# Refining a nanobody against a helix-turn-helix regulator

An aspartate at the very end of the target sequence stands out as a loop residue in an otherwise helical binding site. The target is a helix-turn-helix transcriptional regulator from Alphaproteobacteria, and the binder is a 119-residue nanobody.

Target: MDEHAREERARAARMLFAANLRRLRRDRGLTQEGLSLESGLRQSYLSEIEAGKRNVSIDNIGVLAHALGVTIGRLFD

Starting nanobody: QVKLQESGGGLVQPGGSLRLSCASSVPDFKNNALGWYRQAPGKQRELVAGITRAGATFYADSVKGRFTISRDDAKNTVFLQMNSLTTEDTAVYYCNAFSVTRSGANEYWGQGTQVTVSS

Here is the predicted structure of the unmutated complex.
Amino acid sequence: MDEHAREERARAARMLFAANLRRLRRDRGLTQEGLSLESGLRQSYLSEIEAGKRNVSIDNIGVLAHALGVTIGRLFD
Amino acid sequence: QVKLQESGGGLVQPGGSLRLSCASSVPDFKNNALGWYRQAPGKQRELVAGITRAGATFYADSVKGRFTISRDDAKNTVFLQMNSLTTEDTAVYYCNAFSVTRSGANEYWGQGTQVTVSS
């Protein structure tokens, strides 16, 4: 896999995750500040995740799923 | 056999609109994430828009506010509404479907439809 194909796949994955996170957060009526309080993650970090700019660790994916009351799989639907 | 087939491309003047459609025979369409990519002459293919199987949408910065992706799972079709077109939107547009099952990941690409924005 060449470098461009790798970057394309990584970007698509970040954008997909970001879109599902934003939808789940909004479905629960949470602001980014509200999710920051529920998850213990900084609001600036959540903002960058939802913009598709962050490579989110597996640990933080678990924390986000717990804070939203969903299975981890819901973040990848 | 072709699993994804794009249509609706063509020639349009700047400021105009086009609606792209992608008819699908991919297995289990509703469980696929769907996307539109484009490739301009001499450029690398880029992601334009995507829609998750849960219906969440995302867009490249260059098209936000002008393009809208949607899906009709009953008709196995994904759409791209393109408004306020500029010459920078000239490209071949490709439909993409992606899913992961217990047995692995499946990705499908259409053959593309040409969009040309010119006076």

All structures and binding effects here are computed, not measured. Numbering runs sequentially along each chain rather than following an antibody scheme.

Initially, the nanobody's CDR2 loop lies along the target helix bearing M15 through R23 and reaches that terminal aspartate, D77. Framework residues meet target H4 and E8. Each trial modifies the incumbent, meaning the best design so far.

## Trial 1: A33G, T52D, R53N, F58Y

Binder A33 grazes target L16, T52 contacts L16 and N20, R53 pairs with D77, and F58 covers M15, L16 and A19. The variant is predicted to be a far worse binder than the incumbent. No reliable complex emerges; losing a salt bridge while putting charge beside a leucine may contribute.

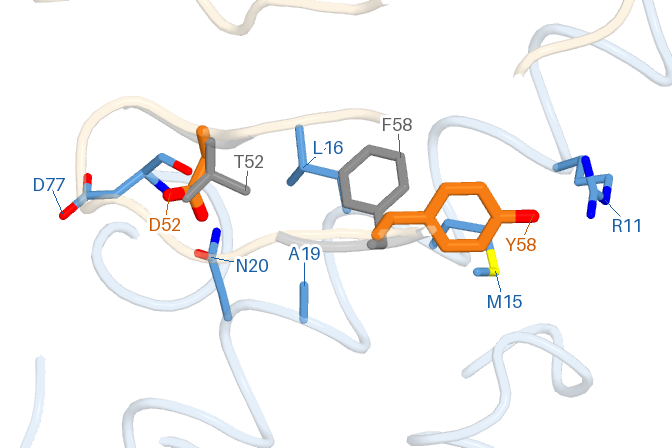
T52D and F58Y overlaid on the earlier pose near target M15, L16 and N20, with old side chains gray, new ones orange and target residues blue. Here and below, any dashes link polar atoms that lie close in one sampled model; some don't hold up in repeat predictions, and the text doesn't count them.

## Trial 2: R53K, A54P, F58S, Y59E

Binder R53 pairs with target D77, A54's backbone hydrogen-bonds to R23, F58 covers the M15 patch, and Y59 brushes M15. This variant is expected to bind far less tightly. Its placement is uncertain, but serine offers little hydrophobic surface and proline may distort the loop.

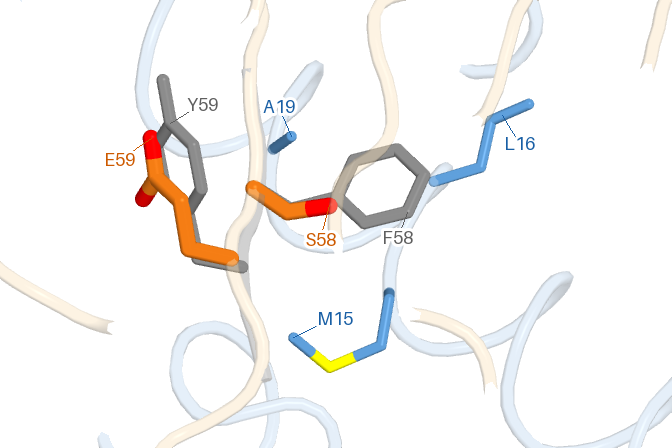
F58S and Y59E overlaid on the earlier pose beside target M15, L16 and A19.

## Trial 3: T57M

Binder T57 hydrogen-bonds to target R22 through its backbone. After the replacement, modelled binding is about as strong as before, so the incumbent stays. Methionine only skims target A19, suggesting that the R22 bond adds little.

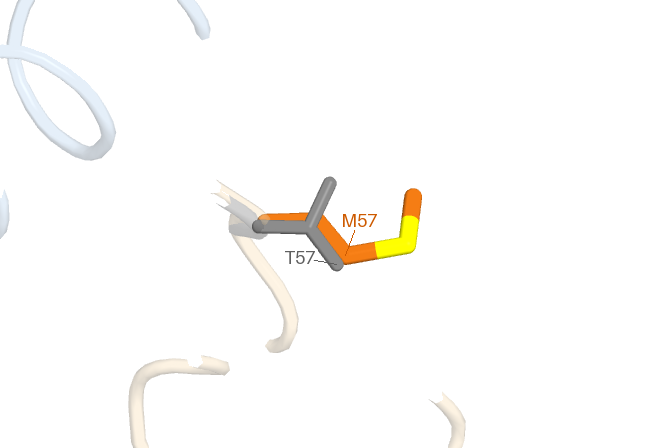
T57M, with no target residue close enough to draw.

## Trial 4: A54G, T57Y

Binder A54 and T57 make backbone hydrogen bonds to target R23 and R22, respectively. Computed affinity declines sharply. There is no dependable pose, though glycine could loosen the loop or tyrosine could crowd it.

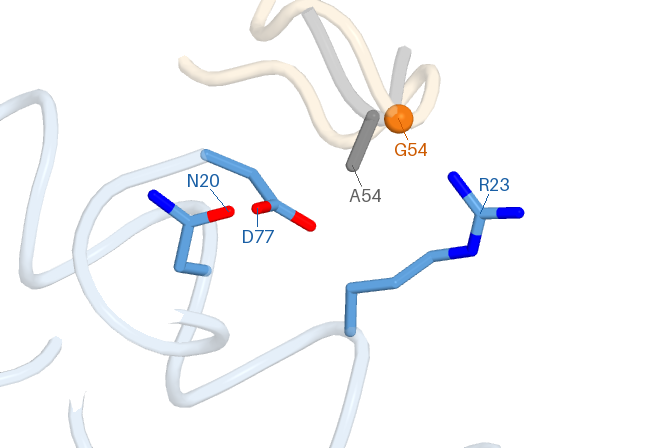
A54G beside target N20, R23 and D77.

## Trial 5: T52R, A54K, T57R, F58W

The four original residues line the target helix, meeting N20, R23, R22 and the M15 patch, respectively. The predicted effect is strongly unfavorable. The complex is unresolved; added bulk and positive charge plausibly suit this arginine-bearing helix poorly.

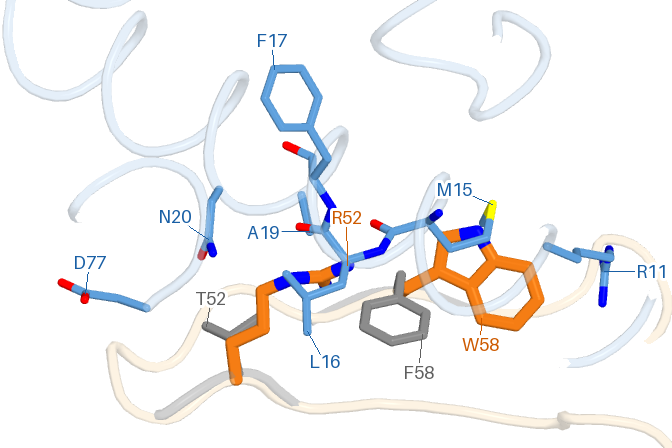
T52R and F58W overlaid on the earlier pose near target M15, L16, A19 and N20.

## Trial 6: R53K, A56S

Binder R53 forms a salt bridge with target D77, while A56 nestles against A19 and R23. With both replaced, binding is expected to be reduced. No trustworthy pose results. Lysine keeps the charge but may miss arginine's geometry, and serine may be too polar for this spot.

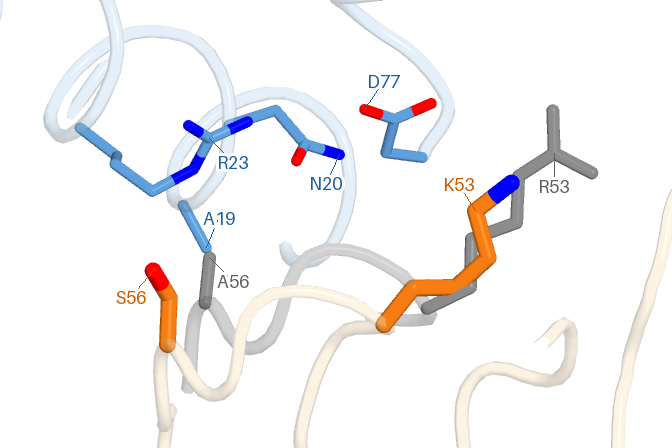
A56S and R53K near target A19, R23 and D77.

## Trial 7: R53Y, A56L, F58L, Y59E

Binder R53 holds target D77, A56 and F58 share A19, and Y59 grazes M15. The prediction is a much poorer binder. Without a credible complex, the lost charge pair and crowding at binder position 56 are only suspects.

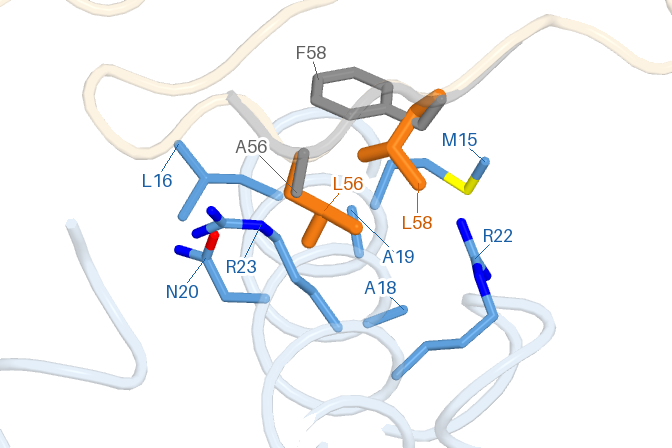
A56L and F58L overlaid on the earlier pose near target M15, L16, A19 and R23.

## Trial 8: A54L

Binder A54 engages target R23 through a backbone hydrogen bond. The variant is predicted to bind far more tightly and becomes the incumbent.

Leucine keeps that bond and adds packing against target N20, L24, R74 and D77. It probably fills space that alanine leaves empty. Even charged neighbors can suit leucine, because their side chains include nonpolar carbon segments.

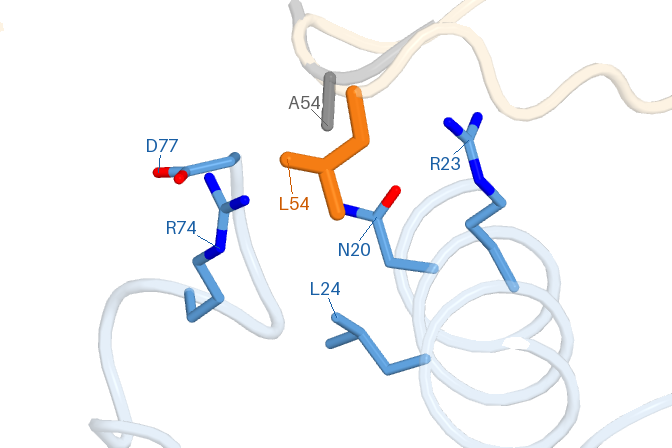
A54L among target N20, R23, L24, R74 and D77.

## Trial 9: T57Q

In the new incumbent, binder T57 only brushes target A19. With glutamine, modelled binding is weaker. The new side chain makes the same glancing contact, so the contacts do not explain the loss.

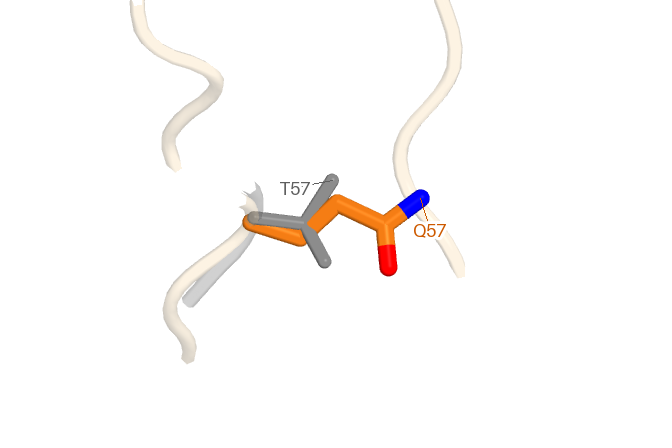
T57Q, with no target residue within drawing distance.

## Trial 10: A33K, L54I, A56G, T57I

Binder L54 sits against target L24 and its neighbors, A56 meets A19 and R23, and A33 and T57 skim L16 and A19. Calculated affinity falls steeply. No clear pose remains; isoleucine's branching near the backbone or glycine's missing methyl could disturb the fit.

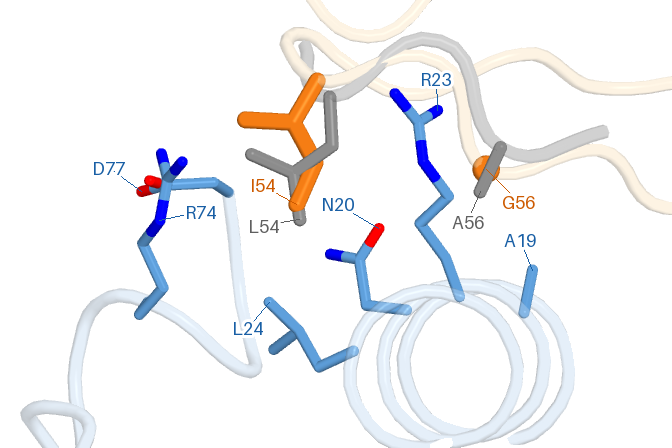
L54I and A56G overlaid on the earlier pose near target A19, R23, L24 and R74.

## Trial 11: L54Q, F58R

Binder L54 and F58 cover the patches around target L24 and L16, respectively. The computed verdict is strongly unfavorable. Placement is unreliable, plausibly because two hydrophobic side chains give way to groups that are costly to bury.

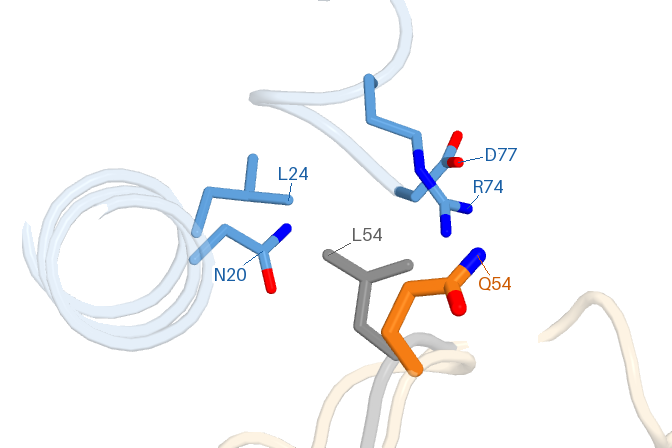
L54Q overlaid on the earlier pose among target N20, L24, R74 and D77.

## Trial 12: F58T

Binder F58 rests on target M15, L16 and A19. With threonine, predicted binding is greatly reduced, and no convincing complex forms.

This single replacement shows that position 58 matters in its own right. Threonine is probably too small to span the patch. Earlier variants carrying tyrosine or tryptophan also lose, but their other changes leave the value of those rings unsettled.

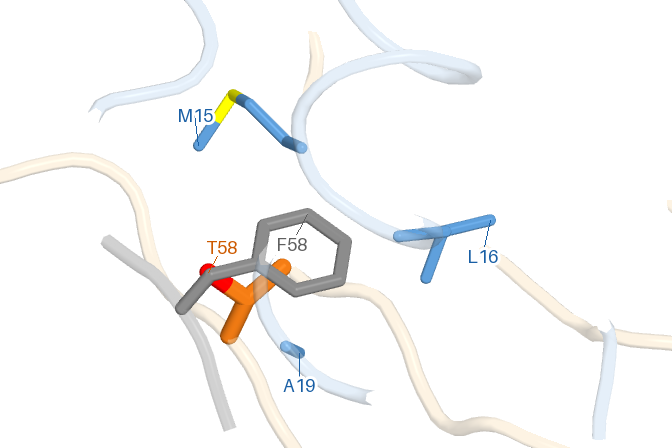
F58T beside target M15, L16 and A19.

## Trial 13: R53N, L54M, F58V, Y59M

Binder R53 and L54 both contact target D77, while F58 and, faintly, Y59 touch M15. The variant is modelled as a far worse binder. Its pose is uncertain, but shrinking F58 echoes trial 12, and asparagine cannot supply a salt bridge.

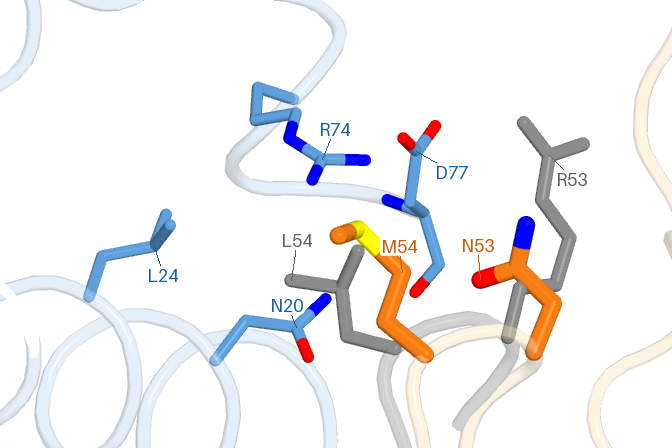
L54M and R53N overlaid on the earlier pose near target N20, L24, R74 and D77.

## Trial 14: G55P, F58D, Y59G, E107D

Binder G55 and Y59 graze target R23 and M15, F58 covers the L16 patch, and E107 pairs with R9. This variant is expected to bind much less tightly. No firm pose emerges; aspartate facing a hydrophobic patch is one likely liability.

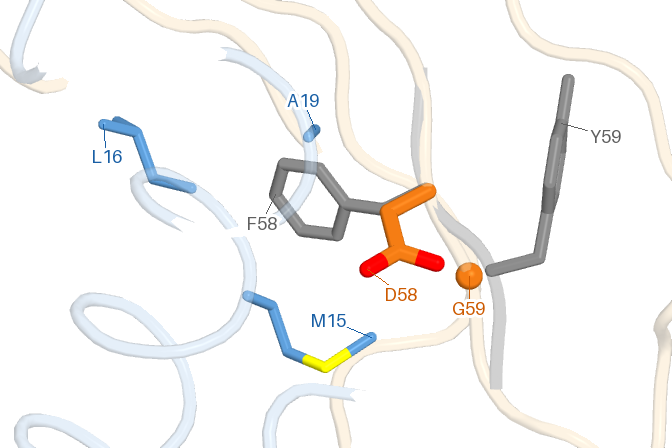
F58D and Y59G overlaid on the earlier pose beside target M15, L16 and A19.

## Trial 15: T52N, R53K

Binder T52 touches target L16 and hydrogen-bonds to N20, while R53 pairs with D77. Predicted binding is far weaker, with no dependable placement. Asparagine lacks threonine's methyl group, which may matter beside target L16. R53K also features in trial 6, but neither trial isolates it.

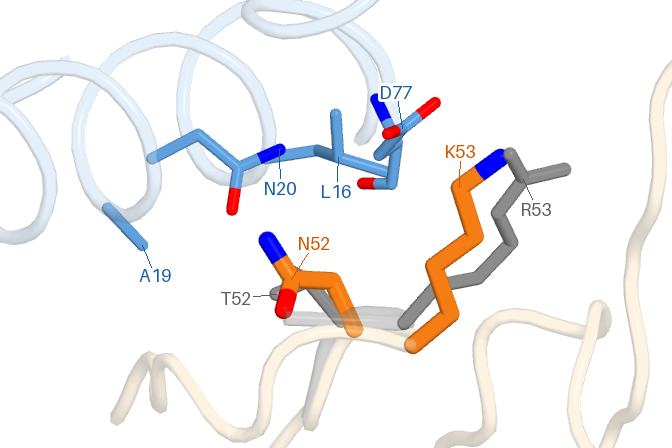
T52N and R53K overlaid on the earlier pose near target L16, N20 and D77.

## Trial 16: G55L, V100Y

Binder G55 brushes target R23, and V100 in CDR3 has no persistent target contact. Computed affinity improves, and both replacements enter the incumbent.

Y100 lies against target A13, L16 and F76 and hydrogen-bonds to the A13 backbone, whereas L55 still only brushes R23. Tyrosine, combining a broad ring with a hydroxyl, offers a plausible explanation, although the two changes are not separated.

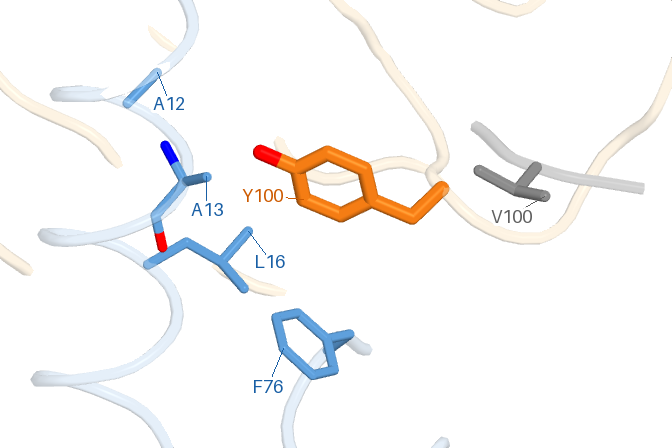
V100Y near target A12, A13, L16 and F76.

## Trial 17: D28L, L55G, F98W, T101N

Binder D28 and T101 make no lasting target contact, L55 skims target R23, and F98 leans on L16. The predicted effect is favorable, so this variant takes over, restoring glycine at position 55.

N101 sits against target G73 and hydrogen-bonds to its backbone and to D77. W98 retains the L16 contact, G55 skims R23, and L28 stays unengaged. At target E8, binder L47 gains a backbone hydrogen bond while Y37's packing and R45's salt bridge disappear. The new amide may secure the target's tail, but no single replacement can claim the gain.

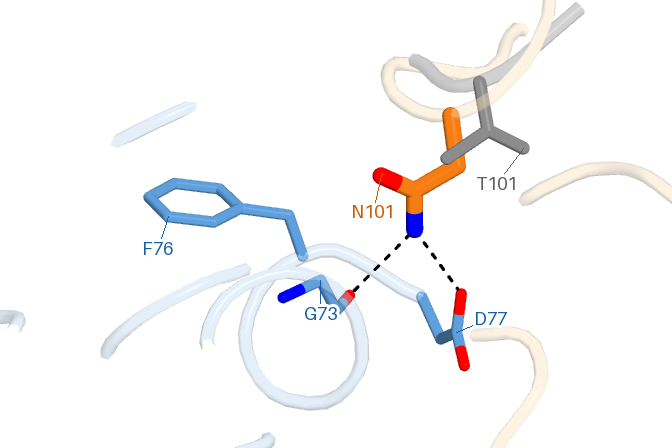
T101N beside target G73, F76 and D77.

## Trial 18: L54H

Binder L54 fits among target N20, L24, R74 and D77, with a backbone bond to R23. With histidine, binding is predicted to be reduced.

H54 contacts target R23 and hydrogen-bonds to D77 but gives up N20, L24 and R74. Binder T52 also loses its hold on N20. One new polar bond apparently cannot repay the lost fit.

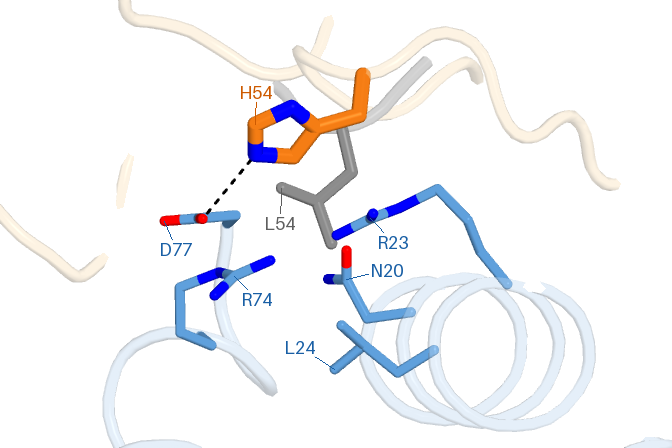
L54H among target N20, R23, L24, R74 and D77.

## Trial 19: T52R

Binder T52 lies against target L16 and N20, hydrogen-bonding to the latter. The arginine variant is predicted to be a far worse binder and has no reliable pose. Together with the losing aspartate and asparagine combinations, this suggests a snug site suited to threonine's methyl and hydroxyl.

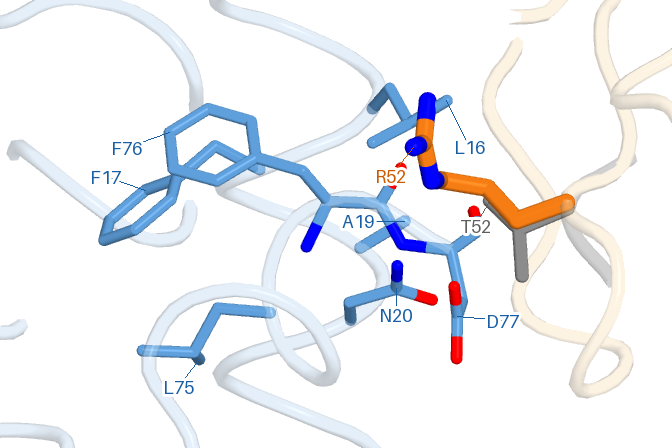
T52R overlaid on the earlier pose near target L16, N20, F76 and D77.

## What the predictions favor

The best design comes from trial 17. It carries D28L, A54L, F98W, V100Y and T101N, has a confidently modelled interface, and is predicted to bind far better than the start.

Final nanobody: QVKLQESGGGLVQPGGSLRLSCASSVPLFKNNALGWYRQAPGKQRELVAGITRLGATFYADSVKGRFTISRDDAKNTVFLQMNSLTTEDTAVYYCNAWSYNRSGANEYWGQGTQVTVSS

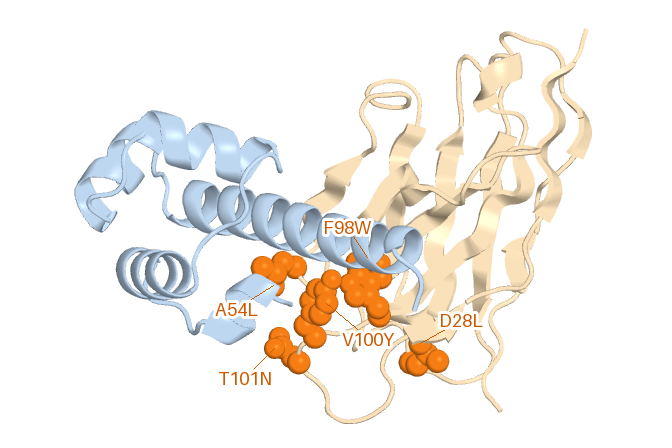
The final complex, with the target pale blue, the binder pale orange and side chains that differ from the start as orange spheres.

In CDR2, the predictions favor leucine at 54 for the pocket beside target L24, phenylalanine at 58 over target M15, L16 and A19, and compact threonine at 52 for target N20. Arginine at 53, pairing with target D77, and small alanine at 56 are supported less directly.

In CDR3, they favor aromatics at 98 and 100 around target L16 and a hydrogen-bonding amide at 101 near target G73 and D77, though all arrive in combinations. Binder E107 pairs with target R9, while framework Q44, R45 and L47 hold the target's H4, E8 and A12.

The predictions argue against a small polar residue at binder position 58, histidine at 54, a long charged side chain at 52, and changing several CDR2 contacts at once.